# Mutating a minibinder against a tRNA methyltransferase

The target is tRNA (cytidine(34)-2'-O)-methyltransferase from Methylocystaceae bacterium.

Target sequence: MHQLTLALYQPDIPQNAGTMLRACACLGFQAAIIGPTGFPAADRNFRRAGMDYLDQLTISRHISFESFQHWRKSTQQGSQARRLILLSTKAEGSYLDLAYQPDDILMVGRESAGVPEEVAAASDAVVKIPLTPAARSLNVALAAAIVMGEALRQLRPESADSRLQTEVWRHG

Starting binder: QDYPKNMTPSDVRALARRLREMAERFERGESSEPLREALKYILSQYKAAREHYPEVLKDPKTGEYDLSLEELIRRVEKDL

Co-folded model of the target and the binder:
């Protein structure tokens, strides 16, 4: 059974990319980086934001969207490629209304440019996070985390830990 | 540098498209310090790809690089 994946489309801001990859490690997502990226793998801010988690994480690195699409199709189960779900402010539907599947790939675009129209058209679904009327966007790492949380909520049975009903703030 | 040396023609062309898009956005005033750094990095990767895969980037009929992209690069480099 495949695991949920977060795909980063041509990331330009290393701090956001590192933060999103750290979230993948913490939340049990696989990660995909779709190049060309705007920073090297050794970028100091990327590695600082990802900390030790980057070494623990399975990251597939694709030098182009076309290479990523080939990889996506090569990892399919059955007759269909794993679904590609684009998070975009341009979507008509809320991320809350999609029924997520265990092998889904959630994709986020570039911070200021999103994805090209052809990449959006290649996506199997496009979802948005509904925002208050005055708001225009969220930081991409925050947006990713919100949608990842909803996907996990849907796909995880209620755990024994939810029965404790105790909120615990942890350090480190 | 970090970009793989084993690029397909499609990968090389995707890098060129990425550079054009970023440079055009930069010329329109869509810039910030992180985005300028990203553009500098992508430009360096394009130049490396041009050196290693010139046959993919050159028009096979004329032997020339895309003149509109090369001129765009020259304009952008002045402001980087």
């Amino acid at each position: 059974m495949h695991q949920l994946t977060l795909a980063l489309y041509q990331p330009d801001i290393p701090q956001n990319a590192g933060t999103m990859l750290r979230a993948c490690a913490c939340l049990g997502f696989q990660a995909a980086i779709i190049g060309p990226t705007g920073f090297p793998a050794a970028d100091r801010n990327f590695r600082r934001a990802g900390m030790d988690y980057l070494d623990q994480l399975t990251i597939s690195r694709h030098i182009s969207f076309e290479s990523f699409q080939h990889w996506r199709k090569s990892t399919q189960q059955g007759s269909q490629a794993r679904r590609l779900i684009l998070l975009s402010t341009k979507a008509e539907g809320s991320y809350l209304d999609l029924a997520y599947q265990p092998d889904d790939i959630l994709m986020v675009g570039r911070e200021s440019a999103g994805v090209p129209e052809e990449v959006a058209a290649a996506s199997d679904a496009v979802v948005k996070i509904p925002l208050t009327p005055a708001a225009r966007s969220l930081n991409v790492a925050l947006a990713a985390a919100i949608v990842m949380g909803e996907a996990l909520r849907q796909l995880r049975p209620e755990s024994a830990d939810s029965r404790l009903q105790t909120e615990v703030w942890r350090h480190g | 540098q970090d970009y793989p040396k084993n690029m397909t023609p499609s990968d090389v062309r995707a890098l060129a498209r990425r550079l054009r898009e970023m440079a055009e956005r930069f010329e329109r005033g869509e810039s910030s310090e992180p985005l300028r750094e990203a553009l500098k990095y992508i430009l360096s990767q394009y130049k490396a790809a041009r050196e290693h895969y010139p046959e993919v980037l050159k028009d096979p009929k004329t032997g020339e690089y895309d003149l509109s992209l090369e001129e765009l690069i020259r304009r952008v480099e002045k402001d980087l």

All structures and outcomes here are computed predictions, untested by experiment.

## Candidate 1

Problem: How does R18→W/Y41→T affect the starting binder's bound state?

Solution: It is predicted to be greatly destabilised, so the starting design remains the current lead. Binder R18, on helix 1, hydrogen-bonds to target Q10 and P36 and forms a salt bridge with target D12. Binder Y41, on helix 2, covers target T37 through P40. Tryptophan lacks arginine's charge and threonine lacks tyrosine's broad ring, so either could be responsible. The candidate has no reliable placement on the target.

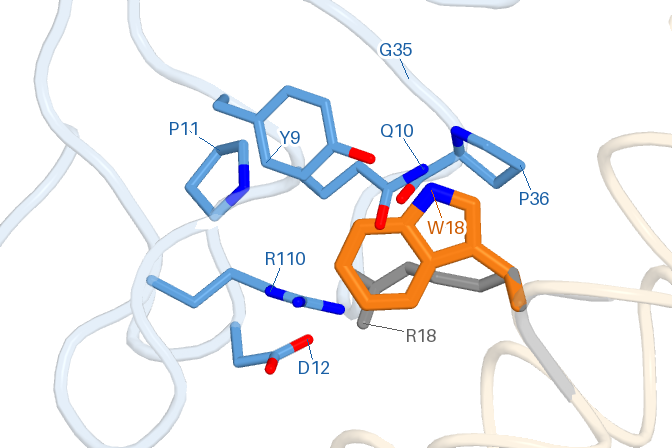
R18→W, overlaid on the earlier design's pose, with the old side chain gray, the new one orange, and target residues including Q10, D12 and P36 blue. Throughout, dashed lines are the polar contacts of just the one model drawn; a bond that most other predictions lack is treated as absent in the text.

## Candidate 2

Problem: Is D11→E/Y41→V worse at binding than the current lead?

Solution: Yes, far worse in the prediction. Binder D11 rests against target I63 and hydrogen-bonds to target S64 and S67. The longer glutamate may misplace those bonds, or valine may cover too little of the loop beneath binder Y41. No dependable complex emerges to distinguish these explanations.

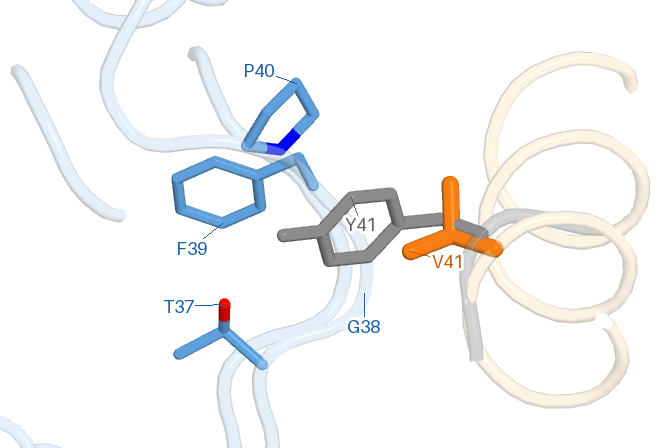
Y41→V beside target T37, G38, F39 and P40.

## Candidate 3

Problem: What does D2→S/A38→R do to recognition of the target?

Solution: Predicted recognition suffers severely, and the binder's placement becomes uncertain. Binder D2 lies in a loop without lasting target contact, whereas A38 on helix 2 fits against target D12 and G38. Arginine plausibly overfills that space despite the acid nearby, although the mutations are not separated.

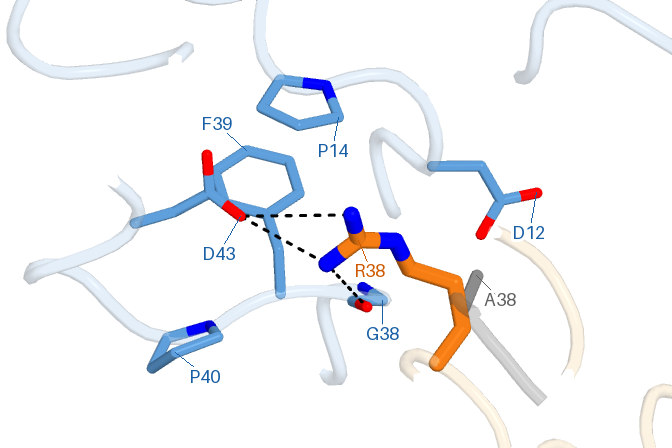
A38→R near target D12, G38, F39 and D43.

## Candidate 4

Problem: How would you characterise the impact of A14→H on the bound state?

Solution: The modelled bound state is destabilised. On helix 1, alanine only grazes target P36, S64 and E66, while histidine presses against the first two. Binder R17 gains a salt bridge to target E118, but binder M7 leaves target I63 and binder D11 loses its hydrogen bonds to target S64 and S67. The added bulk may push these neighbours away.

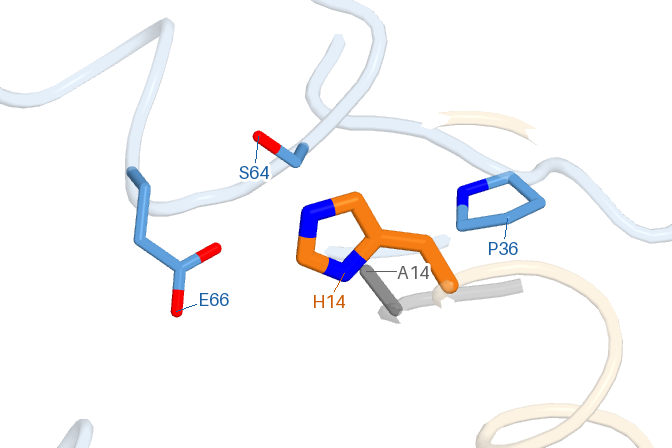
A14→H beside target P36, S64 and E66.

## Candidate 5

Problem: Does R25→F/E30→D bind less well than the current lead?

Solution: No, it is predicted to bind better, and both mutations carry forward. On helix 1, R25 hydrogen-bonds to the backbone of target S112 and touches target A113; phenylalanine instead lies against S112. Binder M22 now meets S112 too, and binder L35 reaches target I13, while binder D11 and I42 release target S67 and P36, respectively. Closer nonpolar packing may explain the gain. Binder loop position 30 has no stable contact either way, but its contribution cannot be excluded.

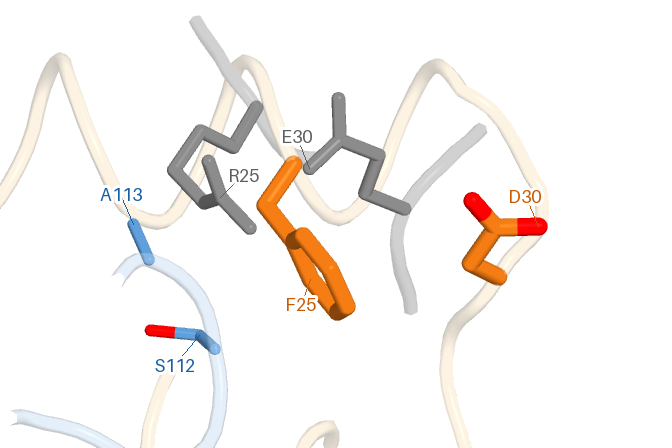
R25→F/E30→D, with target S112 and A113.

## Candidate 6

Problem: How well does the binder recognise its target after L19→A/L35→Y?

Solution: Computed recognition suffers greatly. On helix 2, L35 sits against target D12 and I13, whereas tyrosine only brushes target D12 and S112. Binder M22 leaves target S112, and binder R18 loses a hydrogen bond to the backbone of target P11. Tyrosine may be too bulky, though shortening binder L19, which makes no regular target contact, could also weaken the fold.

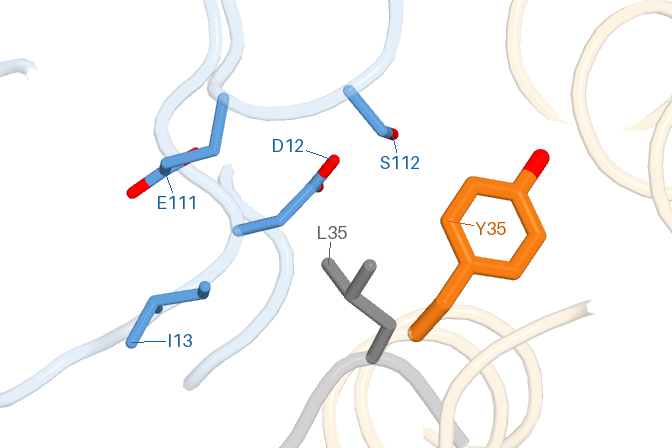
L35→Y among target D12, I13, E111 and S112.

## Candidate 7

Problem: What happens to the bound state with Y3→L?

Solution: It is predicted to be stabilised, and Y3→L joins the current lead. Although binder Y3 touches target P36 and I63 in the starting design, by this stage neither tyrosine nor leucine keeps a contact from this loop. Binder R17 gains a salt bridge to target E118, suggesting an indirect benefit that local contacts do not explain.

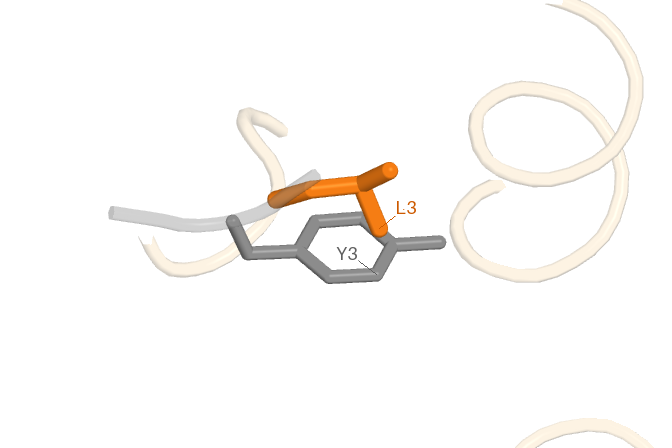
Y3→L, with no target residue close enough to draw.

## Candidate 8

Problem: Is L35→Y alone worse at binding than the current lead?

Solution: Yes, predicted binding is far worse. Tyrosine abandons target D12 and I13 for target S112, which binder M22 no longer touches. Binder I42 regains target P36 without rescuing the candidate. This mutation is therefore damaging even with binder L19 intact, probably because the ring cannot fit where leucine does.

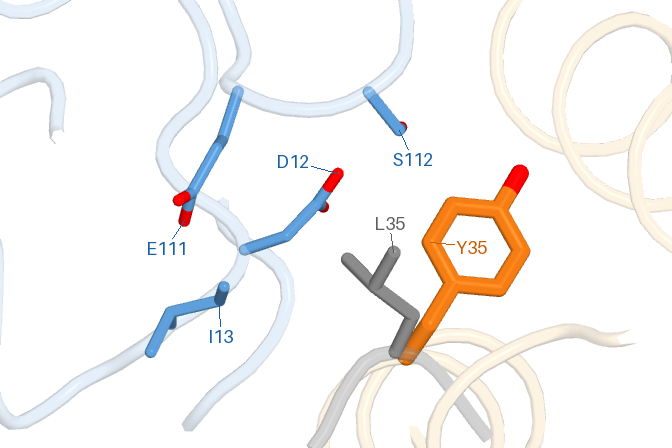
L35→Y beside target D12, I13, E111 and S112.

## Candidate 9

Problem: Can you work out how F25→L affects recognition?

Solution: Recognition is expected to suffer. Phenylalanine rests on target S112, while leucine merely skims target S112 and A113. Binder R17, R18 and M22 lose their respective contacts with target E118, P11 and S112, although binder D11 and I42 recover earlier ones. Being nonpolar seems insufficient here; the ring's reach or flat face may matter.

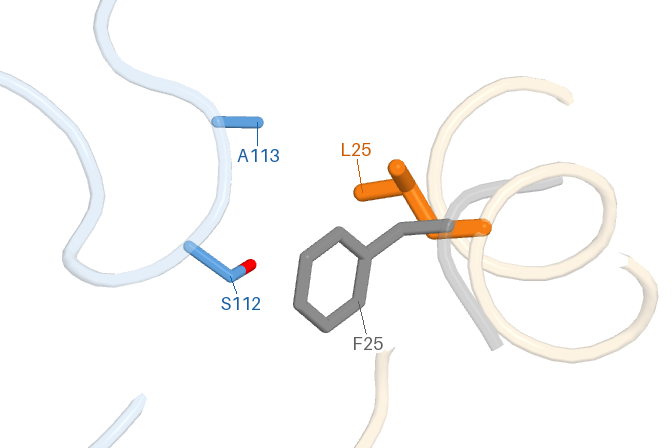
F25→L near target S112 and A113.

## Candidate 10

Problem: How does the bound state respond to H52→K?

Solution: It is essentially unaltered in the prediction, so the current lead stays. Neither residue at this helix 2 position holds on to the target, which probably explains the tolerance.

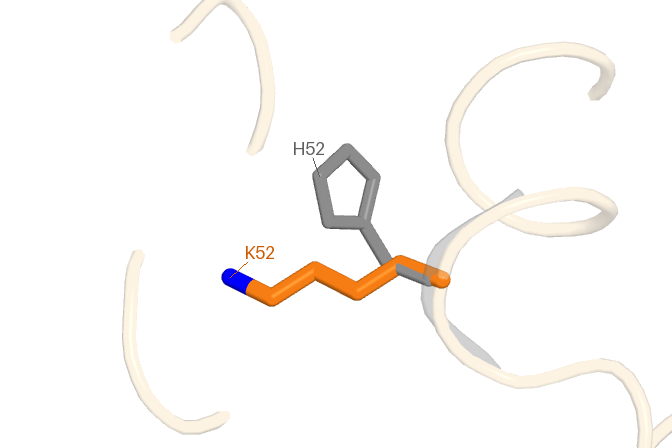
H52→K, with no target residue within drawing range.

## Candidate 11

Problem: Does R18→Q bind less well than the current lead?

Solution: Yes, computed binding is much poorer. Glutamine still touches target Q10 and P36 and hydrogen-bonds to the latter's backbone. However, arginine's hydrogen bonds to target Q10 and P11 disappear, along with its salt bridge to target D12. A shorter, neutral side chain apparently cannot serve both the backbone oxygens and the acid.

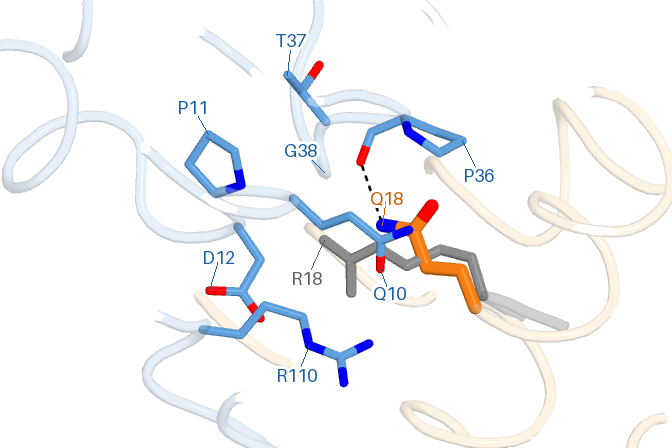
R18→Q among target Q10, P11, D12 and P36.

## Candidate 12

Problem: What effect does D59→N have on recognition?

Solution: Predicted recognition looks much the same, and the mutation is not kept. This binder loop position has no persistent target contact before or after, so its charge probably matters little to the interface.

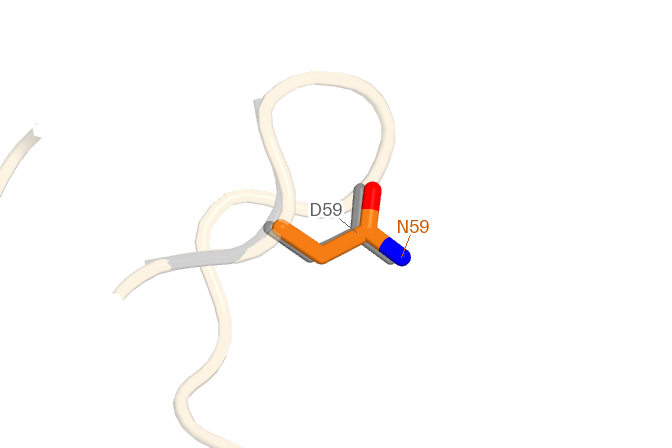
D59→N, with no target residue near enough to show.

## Candidate 13

Problem: How would you describe the bound state after S10→V/F25→M?

Solution: It is predicted to be destabilised. On helix 1, S10 hydrogen-bonds to target E66, whereas valine can only lean against that acid. Methionine at binder position 25 touches target A113 instead of S112, and the contacts lost elsewhere with F25→L vanish again. That resemblance points towards the missing ring, but either mutation could contribute.

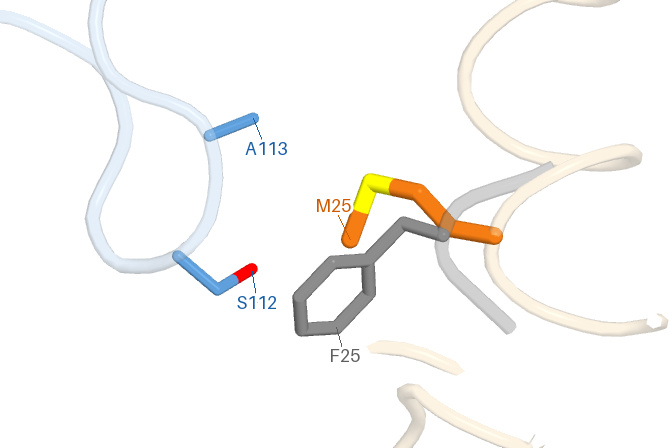
F25→M beside target S112 and A113.

## Candidate 14

Problem: Is L35→E a weaker binder than the current lead?

Solution: Yes, it is modelled as weaker. Glutamate gains a hydrogen bond to target S112 but gives up leucine's packing against target D12 and I13, and brings a negative charge close to D12. Binder R17 and M22 also lose target E118 and S112, respectively. Repulsion and lost packing probably outweigh the new bond.

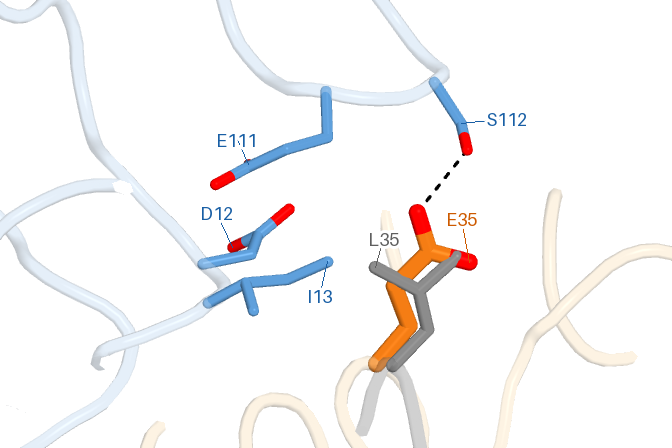
L35→E among target D12, I13, E111 and S112.

## Candidate 15

Problem: How does L15→A/R18→E change recognition of the target?

Solution: Predicted recognition suffers drastically, leaving no trustworthy bound arrangement. Alanine shortens binder L15, which rests on target P36, and glutamate reverses the charge that binder R18 offers target D12. Losing arginine is a likely cause, given R18→Q, but the share due to L15→A is unknown.

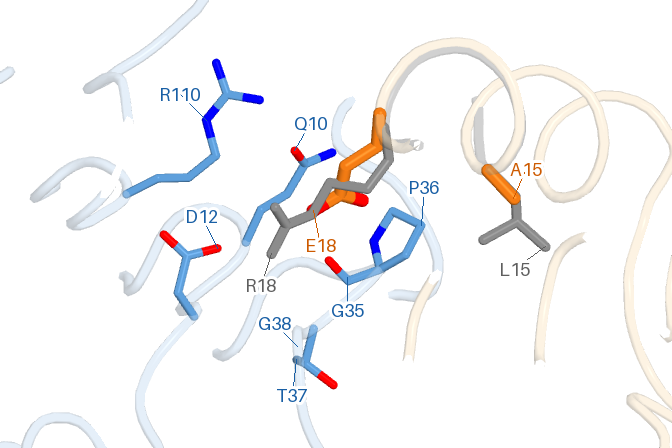
L15→A/R18→E, overlaid on the earlier design's pose, near target Q10, D12, P36 and R110.

## The final design

The best design is candidate 7, carrying Y3→L/R25→F/E30→D, and it is predicted to bind far better than the start.

Final binder: QDLPKNMTPSDVRALARRLREMAEFFERGDSSEPLREALKYILSQYKAAREHYPEVLKDPKTGEYDLSLEELIRRVEKDL

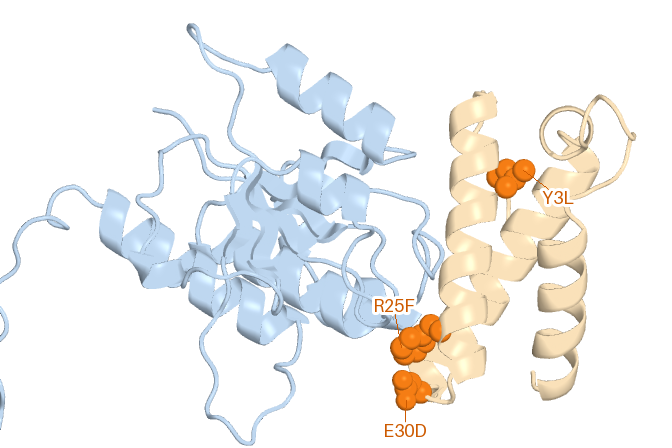
The final complex, with the target pale blue, the binder pale orange, and side chains that differ from the start as orange spheres.

## What this target wants

The predictions favour a binder whose helices lie across the target's loops. The clearest preference is arginine at binder position 18, pairing with target D12 and hydrogen-bonding to the backbone of target Q10, P11 and P36. Binder position 35 favours leucine over tyrosine or glutamate against target D12 and I13. Binder position 25 favours phenylalanine over leucine beside target S112, and binder position 14 favours small alanine over histidine.

Paired mutations suggest, less firmly, keeping binder A38 small and binder Y41 aromatic over target T37 through P40. In the final model, binder D11 and L15 also meet target S64 and P36, binder M22 meets target S112, and binder R17 and E21 form salt bridges with target E118 and R110. Leucine is preferred to tyrosine at binder position 3, apparently indirectly.

The predictions argue against removing the positive charge at binder position 18, placing an acid beside target D12, giving up the ring at binder position 25, or crowding binder positions 14, 35 and probably 38.